Fitting an antibody to a small secreted protein

A tryptophan sits at the start of a strand, just past a short serine-glycine loop, in the secreted protein that is our target. The binder is an antibody Fv, made of the chains VH and VL.

Target sequence: MPKGFKAARSAVIAALESGRYLHAARGDIEVKNLLALGAVSAGDVIEVIRACNGTHYSCSPHHAVPAIEVHVLRRSGWYIKFYFIEPQTWFISVHE

Starting antibody: VH: QVQLQESGPGLVKPSQTLSLTCSFSGFSSSISSSSFGWIRQPSGKGLEWLAYIDYHDFKDYNPSLKSRLTISKDTSKNQVSLKITSVTAADTAVYFCARNVHGNFGYWGQGTLVTVSS VL: DIQMTQSTSSLSASVGDRVTITCRASQRVGRFVAWYQQKPGKAVKLLIYYASNLQSGVPSRFSGSGSGTDYTLTISSLQQEDFATYFCQQTLVDPLTFGQGTKLEIK

In silico complex, binder last:
């Protein structure tokens, strides 16, 4: 289980590079997962994540399963939300 | 369809606070689910990004101006506002608001001129 | 800060010409470049996002290319309404910076 910004960033980049990720289904009003829709590539998302630093990062318990930690990377123009359930990374949101 | 309109004072004296408002209409979703920015353009010059506010009320500012800038959103009025404190002649510009779409400013207002002069 | 440089400030062309406008980033910005059109008295218009994606409602004569640091906006057959100022912008790293603009004028 990744803890903190650096561990979470490394783990999610590795997941994007290897293709070991899935998309959690969740309804929102606007487009909320550009990666799932094919509007951006995994490589695009990796570049956004690499541009983040610790001030863009937060984490909190998942509202339905508190044992799961939800990671958020938030930077002007981007919002990326994910969690880890081995062996997969699960994207909740990838949008701007 | 999507309409943004800036409103500002036109003329502001040095050292005062410049207040700008952007009003929105024609969105398919509420302003509370949208992200916005402010950009300015001095006469005959390029564009300068000032501030950004996302739909979760996260705020981000141009670092060179951060100490003087405040962006806010009023969802009940469909408005986004920008304040710039301690203005000087260097703050004279056309000010634009814009809606952020796909990480890019997809819809812009017409701009409002603000002149800082004693 | 990432500087976006449009080395040509003004360009003259005739209707029907193929026009290319360039933009260089001071460091890698990947696909995170947008192109905008500005005309006097009109709202700024997004043309291209993610370096090459055409914004809805923009004519197909506009195209963008590039990755890394070097980017181009191309107008394949210039129309009368295309005389305007064009700006690139990087959208990867704060502050979100614009190029200085390239004014496209009638020859």
């Amino acid at each position: 289980m990744p803890k903190g910004f650096k561990a979470a960033r490394s783990a999610v980049i590795a997941a994007l590079e290897s293709g070991r990720y899935l998309h959690a289904a969740r309804g929102d009003i606007e487009v909320k997962n550009l990666l799932a829709l094919g509007a951006v590539s995994a490589g695009d998302v990796i570049e956004v994540i690499r541009a983040c630093n610790g001030t863009h990062y937060s984490c909190s318990p998942h509202h339905a399963v508190p044992a799961i930690e939800v990671h958020v990377l938030r930077r002007s123009g981007w919002y990326i939300k994910f969690y880890f359930i081995e062996p997969q990374t699960w994207f909740i949101s990838v949008h701007e | 369809q999507v309409q943004l309109q800036e409103s500002g004072p036109g003329l502001v004296k040095p050292s005062q606070t410049l207040s700008l408002t952007c009003s929105f209409s024609g969105f398919s979703s509420s302003i509370s689910s949208s992200s916005f920015g402010w950009i300015r353009q001095p006469s005959g010059k390029g564009l300068e990004w000032l501030a950004y506010i996302d739909y979760h009320d996260f705020k981000d500012y141009n670092p060179s101006l951060k100490s003087r800038l405040t962006i806010s959103k009023d969802t009940s009025k469909n408005q986004v506002s920008l304040k710039i404190t301690s203005v000087t002649a260097a703050d004279t510009a056309v000010y634009f608001c814009a809606r952020n779409v796909h990480g890019n400013f997809g819809y812009w207002g017409q701009g409002t001129l603000v002149t800082v002069s004693s | 800060d990432i500087q976006m440089t449009q080395s040509t400030s003004s360009l003259s062309a005739s209707v029907g010409d193929r026009v290319t406008i360039t933009c260089r980033a001071s460091q890698r910005v990947g696909r995170f470049v947008a192109w905008y059109q500005q005309k006097p008295g009109k709202a700024v218009k997004l043309l291209i996002y993610y370096a090459s994606n055409l914004q809805s409602g923009v004519p197909s004569r506009f195209s963008g290319s590039g990755s890394g640091t070097d980017y181009t906006l191309t107008i394949s057959s210039l129309q009368q309404e295309d005389f305007a100022t064009y700006f690139c912008q990087q959208t990867l790293v704060d502050p979100l910076t614009f190029g200085q603009g390239t004014k496209l004028e009638i020859k």

Every structure here is modelled, and every effect on binding is predicted from those models, not measured. Numbering runs sequentially along each chain, with no antibody scheme. Binder residues are marked VH or VL, and unmarked ones belong to the target. Each variant is built on the best design so far, the template, and compared with it.

What do VH G103T, VL T91N and VL L96T do for a starting antibody that has no reliable placement on the target? Together they are computed to be favorable, and the variant becomes the template. VH T103 rests against W78 and E96 and hydrogen-bonds to E96 through its backbone. VL N91 only grazes R75 and W78, and VL T96 makes no lasting contact. Threonine may supply surface that glycine lacks, though no single edit can take the credit.

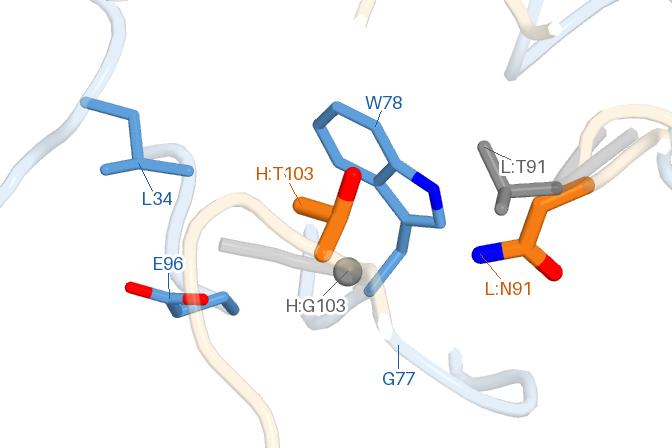
VH G103T and VL T91N near G77, W78 and E96, with old side chains in gray, new ones in orange and target residues in blue. Each close-up shows one of several predicted models, with close polar atoms joined by dashes; a bond that most other predictions lack is treated as absent in the text.

VH Y52 lies against S76 and G77 and hydrogen-bonds to the G77 backbone, VH F58 contacts R74 and R75, and VL R31 forms a salt bridge with D44. What happens with VH Y52W, VH F58L and VL R31Y? The result is computed to be strongly unfavorable, with no dependable pose. Removing both a hydroxyl and a charge pair is a plausible cause.

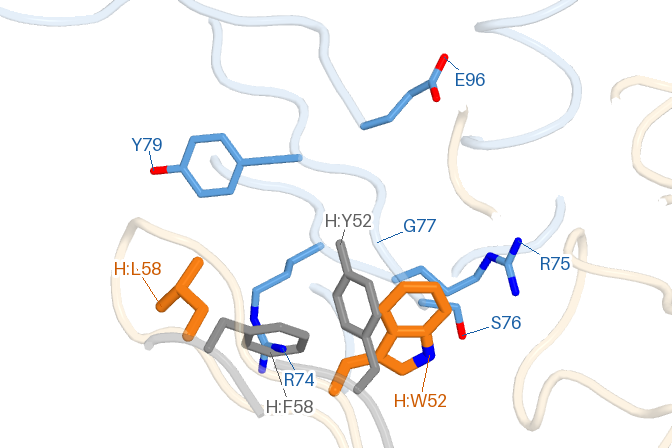
VH Y52W and VH F58L beside R74, R75, S76 and G77.

How about VH D60Y, VH N100E and VL D94S? VH D60 hydrogen-bonds to the S76 backbone, VH N100 brushes G77 and E96, and VL D94 bonds to H56 and pairs with R75. This set is computed to be far less favorable, and its placement is uncertain. It removes two engaged aspartates and puts an acid near E96, any of which could hurt.

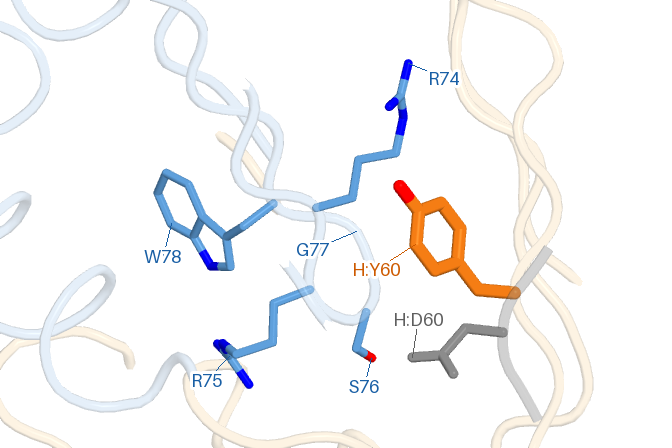
VH D60Y beside R75, S76 and G77.

VH D54 has no steady partner, while VH F58 leans on R74 and R75. What follows from VH D54F and VH F58L? The pair is computed to be favorable and is carried forward. VH F54 meets R74, R75, G77 and Y79, VH L58 reaches V72, R74 and Y79, and the VH K59 backbone gains a bond to R74. The new ring and the smaller leucine probably let CDR-H2 fit the target's strands better.

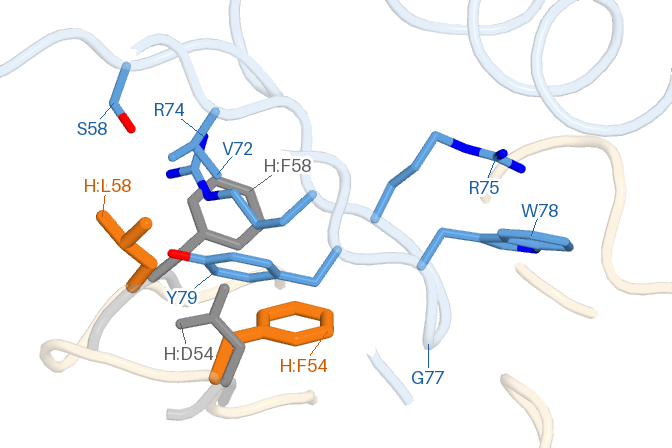
VH D54F and VH F58L, with the designs superimposed, near V72, R74 and Y79.

Is there room for VH Y55W and VH T103F? The tyrosine touches V31, Y79 and H95 and bonds to the E96 backbone, and the threonine contacts G77 and W78. The enlargement is computed to be unfavorable. VH F103 adds contacts with L34, V40 and V94, but VH W55 lacks the tyrosine's bond, and backbone bonds from VH K59 to R74 and VL N91 to W78 disappear. The extra bulk may displace neighboring loops.

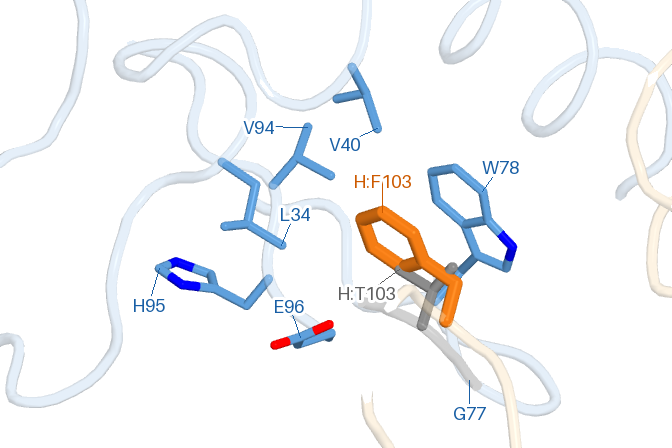
VH T103F among L34, V40, W78 and V94.

VH S33 skims E30 and V31, and VH H56 hardly reaches Y79. Do VH S33T and VH H56D matter? They are computed to be favorable, and both join the template. VH T33 stays peripheral, but VH D56 now lies against Y79 and hydrogen-bonds to it, and the VL T96 backbone bonds to S76. A carboxylate suits a tyrosine hydroxyl, making the aspartate the likelier contributor, although it is not tested alone.

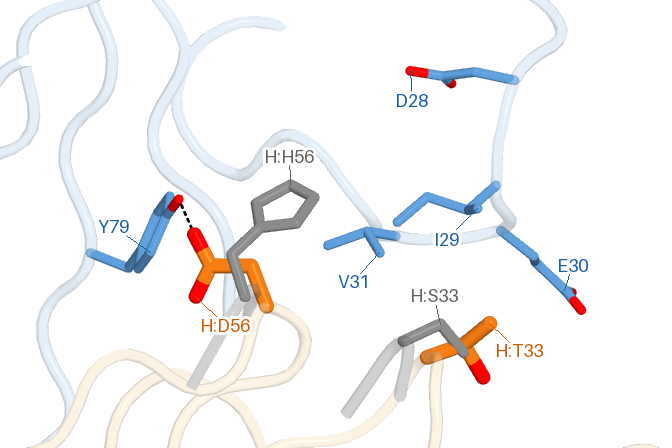
VH S33T and VH H56D near E30, V31 and Y79.

What of VH L58F with VL D94P? The leucine spans S58, V72, R74 and Y79, and the aspartate hydrogen-bonds to H56 and S76. This variant is computed to be unfavorable. VH F58 keeps only R74, while VL P94 touches A51, H56 and R75 without the aspartate's bonds. Poorer fit on the strands and the lost polar contacts could both contribute.

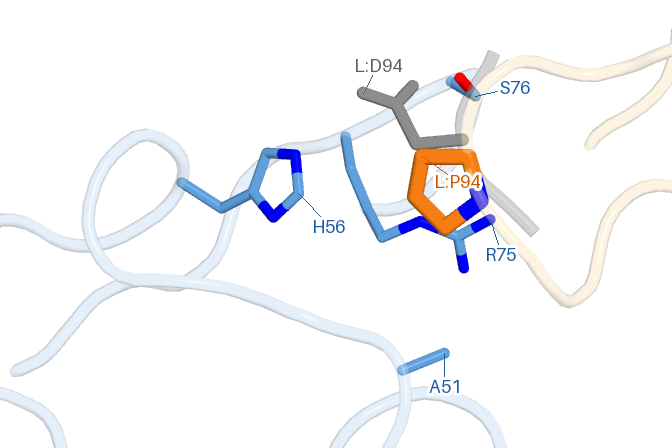
VL D94P beside A51, H56, R75 and S76.

VH F54 now contacts R74, G77, W78 and Y79, VH L58 covers the patch around V72, and VL N91 bonds to S76 and W78. What if VH F54D, VH L58F and VL N91T restore the starting residues? The reversal is computed to be strongly unfavorable. VH D54 forms a salt bridge with R74, but VH F58 meets only R74 and R75, and VL T91 makes just glancing contact. The charge pair apparently cannot replace the lost packing and hydrogen bonds.

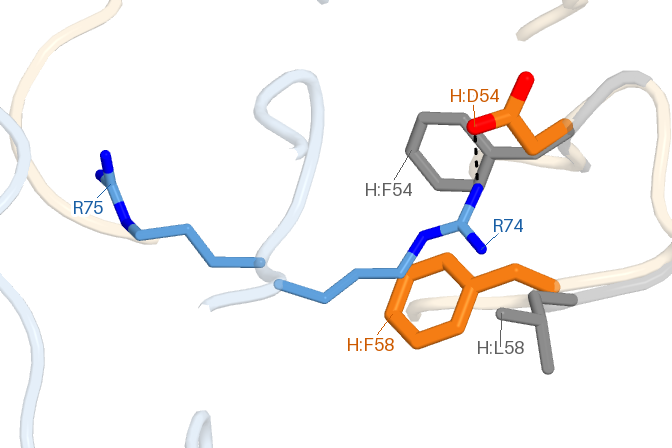
VH F54D and VH L58F, with the designs superimposed, beside R74 and R75.

How do VH Y55H, VH K59D and VH N100G fare? The tyrosine touches I29, V31, Y79 and H95, the lysine's backbone bonds to R74, and the asparagine bonds to the backbones of G77 and E96. The combination is computed to be favorable and becomes the template. VH H55 keeps only Y79, VH D59 retains the backbone bond, and VH G100 merely brushes E96, against which VH F54 and VH T103 now rest. An acid may suit the neighborhood of R74 better than lysine does, but with several hydrogen bonds lost, the contacts do not clearly explain the gain.

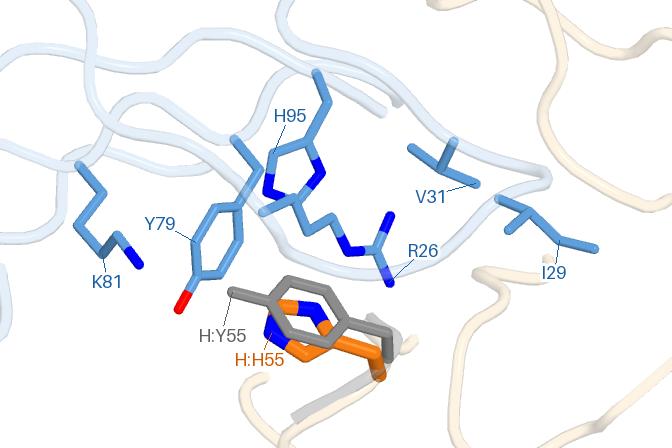
VH Y55H near I29, V31, Y79 and H95.

With VH H55 against Y79 and VH V101 scarcely reaching E96, what do VH H55L and VH V101L change? The two leucines are computed to be highly unfavorable. VH L55 trades Y79 for V31 and H95, VH L101 remains marginal, and VH L58 loses S58 and V72. This suggests that CDR-H2 shifts on the strands.

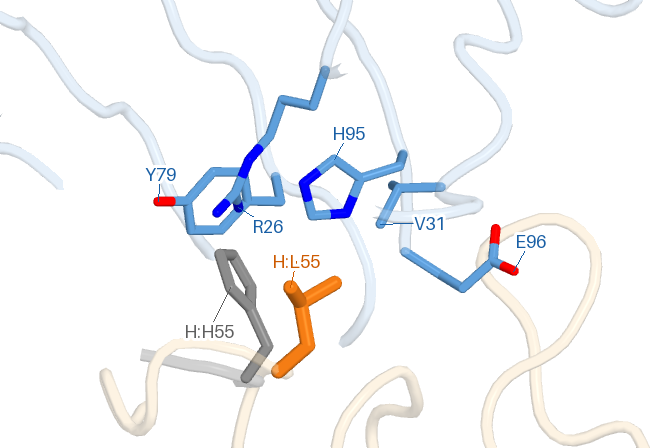
VH H55L near V31, Y79 and H95.

What about VH F54D and VH L58F alongside VL N91S? In this template VH F54 contacts R74, R75, W78, Y79 and E96, VH L58 touches S58, V72 and R74, and VL N91 still bonds to S76 and W78. The change is computed to be very unfavorable, leaving no trustworthy pose. As in the earlier reversal, disturbing both chains' contacts around the S76 loop is the likely cost.

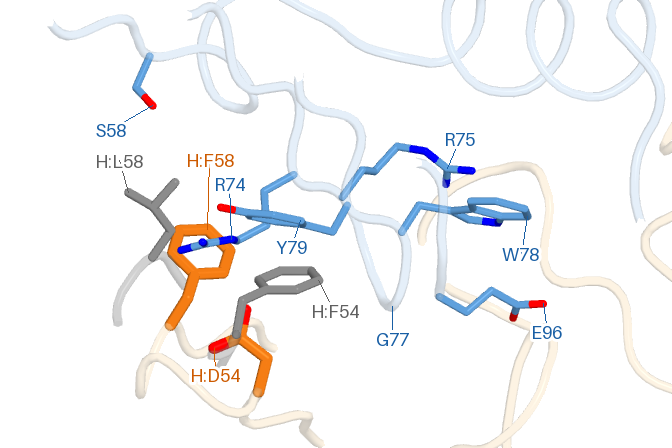
VH F54D and VH L58F near S58, R74, W78 and Y79.

VH Y52 covers S76 and G77, and VL F32 sits among D44, E47, V48 and W78. Can VH Y52N and VL F32H do the same jobs? These edits are computed to be unfavorable. VH N52 hardly reaches the loop, and VL H32 gains a hydrogen bond to E47 but loses V48. The coverage of the larger rings seems to be worth more than the new bond.

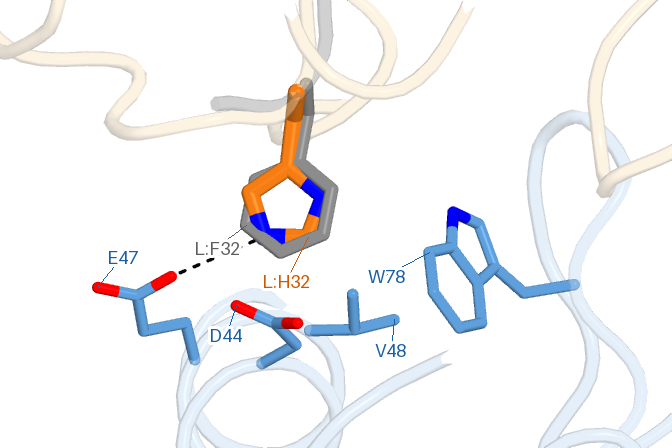
VL F32H among D44, E47, V48 and W78.

What comes of VH D56E and VH T103H, where the aspartate bonds to Y79 and the threonine contacts G77, W78 and E96? The pair is computed to be unfavorable by a wide margin. Yet VH E56 keeps the Y79 bond and adds a salt bridge with R26, while VH H103 adds V40 and a bond to the G77 backbone. These gains do not explain the result. Losses elsewhere, including the bond from VL N91 to W78, hint that the longer side chains disturb the overall fit.

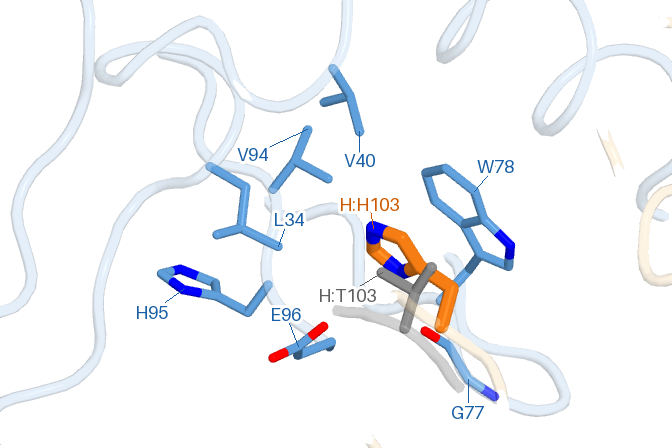
VH T103H near V40, G77, W78 and E96.

VH T33 grazes R26 and V31, VH F54 spans R74, R75, W78, Y79 and E96, and VH G100 just reaches E96. Where do VH T33R, VH F54Y and VH G100I lead? The outcome is computed to be unfavorable. VH R33 pairs with D28, and VH Y54 bonds to the G77 backbone but gives up R75, W78 and E96. VH I100 adds little contact, and VH T103 no longer rests on E96. Lost central packing may outweigh the polar gains.

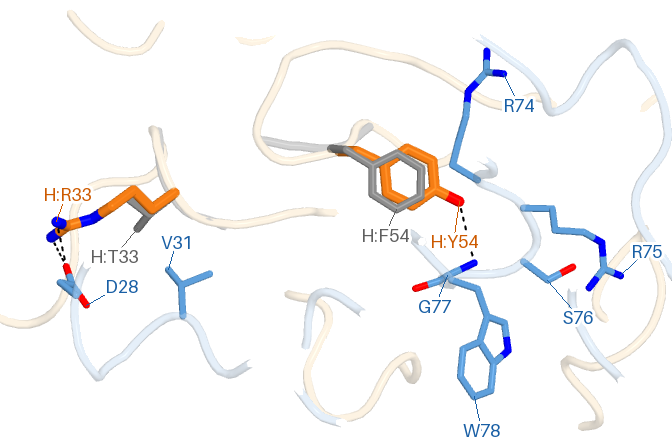
VH F54Y and VH T33R near D28, V31, R74 and G77.

How does the interface respond to VH T103D, VL R28H and VL R31Q? The threonine lies against G77, W78 and E96, while VL R28 and VL R31 form salt bridges with E47 and D44, respectively. The variant is computed to be strongly unfavorable and cannot be placed reliably. Charge offers a likely reason: an acidic helix loses its partners, and a new acid arrives beside E96.

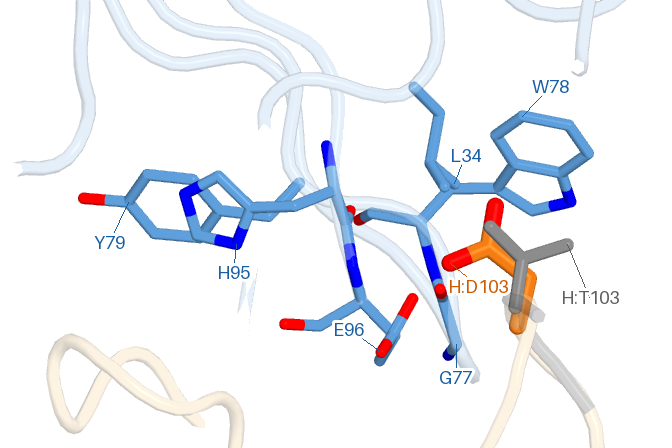
VH T103D, with the designs superimposed, near G77, W78 and E96.

VH F105 skims S76, VL Y50 contacts V40 and W78, and VL L92 touches E47 and V48 while its backbone bonds to R75. What is the effect of VH F105L, VL Y50P and VL L92I? It is computed to be very unfavorable, and no clear pose emerges. Proline removes a ring from beside W78 and may distort CDR-L2, though the other edits could share the blame.

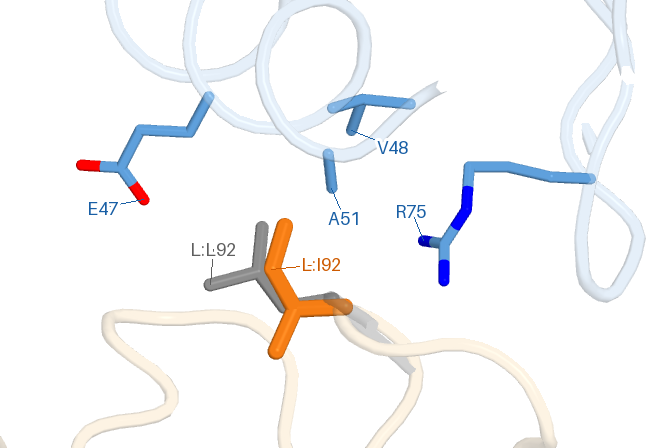
VL L92I near E47, V48, A51 and R75.

And VL Y50W with VL N91Y? The existing tyrosine rests on V40 and W78, and the asparagine bonds to S76 and W78. These larger rings are computed to be highly unfavorable, with no convincing placement on the target. Crowding around W78 and loss of the asparagine's bond to the S76 backbone are plausible causes.

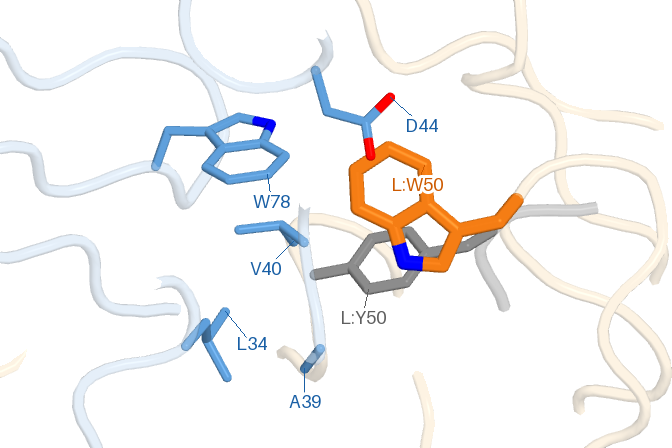
VL Y50W near A39, V40, D44 and W78.

The best design is the template completed by VH Y55H, VH K59D and VH N100G. It also carries VH S33T, VH D54F, VH H56D, VH F58L, VH G103T, VL T91N and VL L96T. It is computed to be far more favorable than the start, and its interface is predicted with confidence.

Final antibody: VH: QVQLQESGPGLVKPSQTLSLTCSFSGFSSSISTSSFGWIRQPSGKGLEWLAYIFHDDLDDYNPSLKSRLTISKDTSKNQVSLKITSVTAADTAVYFCARGVHTNFGYWGQGTLVTVSS VL: DIQMTQSTSSLSASVGDRVTITCRASQRVGRFVAWYQQKPGKAVKLLIYYASNLQSGVPSRFSGSGSGTDYTLTISSLQQEDFATYFCQQNLVDPTTFGQGTKLEIK

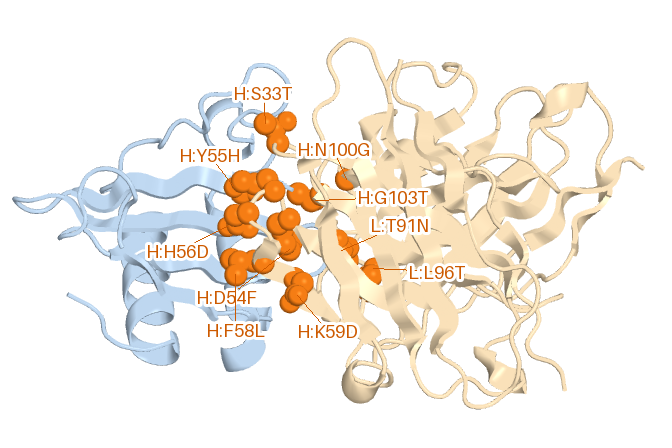
The final complex, with the target in pale blue, the binder in pale orange and side chains that differ from the start as orange spheres.

The predictions favor a binder that surrounds the stretch from R74 to Y79. On the VH side, that means phenylalanine at VH 54, leucine at VH 58 against V72, tyrosine at VH 52 over the loop, and histidine at VH 55 with aspartate at VH 56 beside Y79. Compact polar residues suit the center: VH D60 and VL N91 bond to the S76 backbone, and VH T103 fits against W78 and E96. On the VL side, the preferred design sets VL F32 and VL Y50 against W78, VL L92 against V48 and VL D94 against H56, with VL R28 and VL R31 facing the acidic helix.

Because the edits come in groups, these preferences are inferences. Still, the predictions argue against bulky rings at VH 103 or VL 91, against removing the aromatic side chains around W78, and against giving up the arginines opposite D44 and E47. They favor preserving the central fit over adding salt bridges at its edge.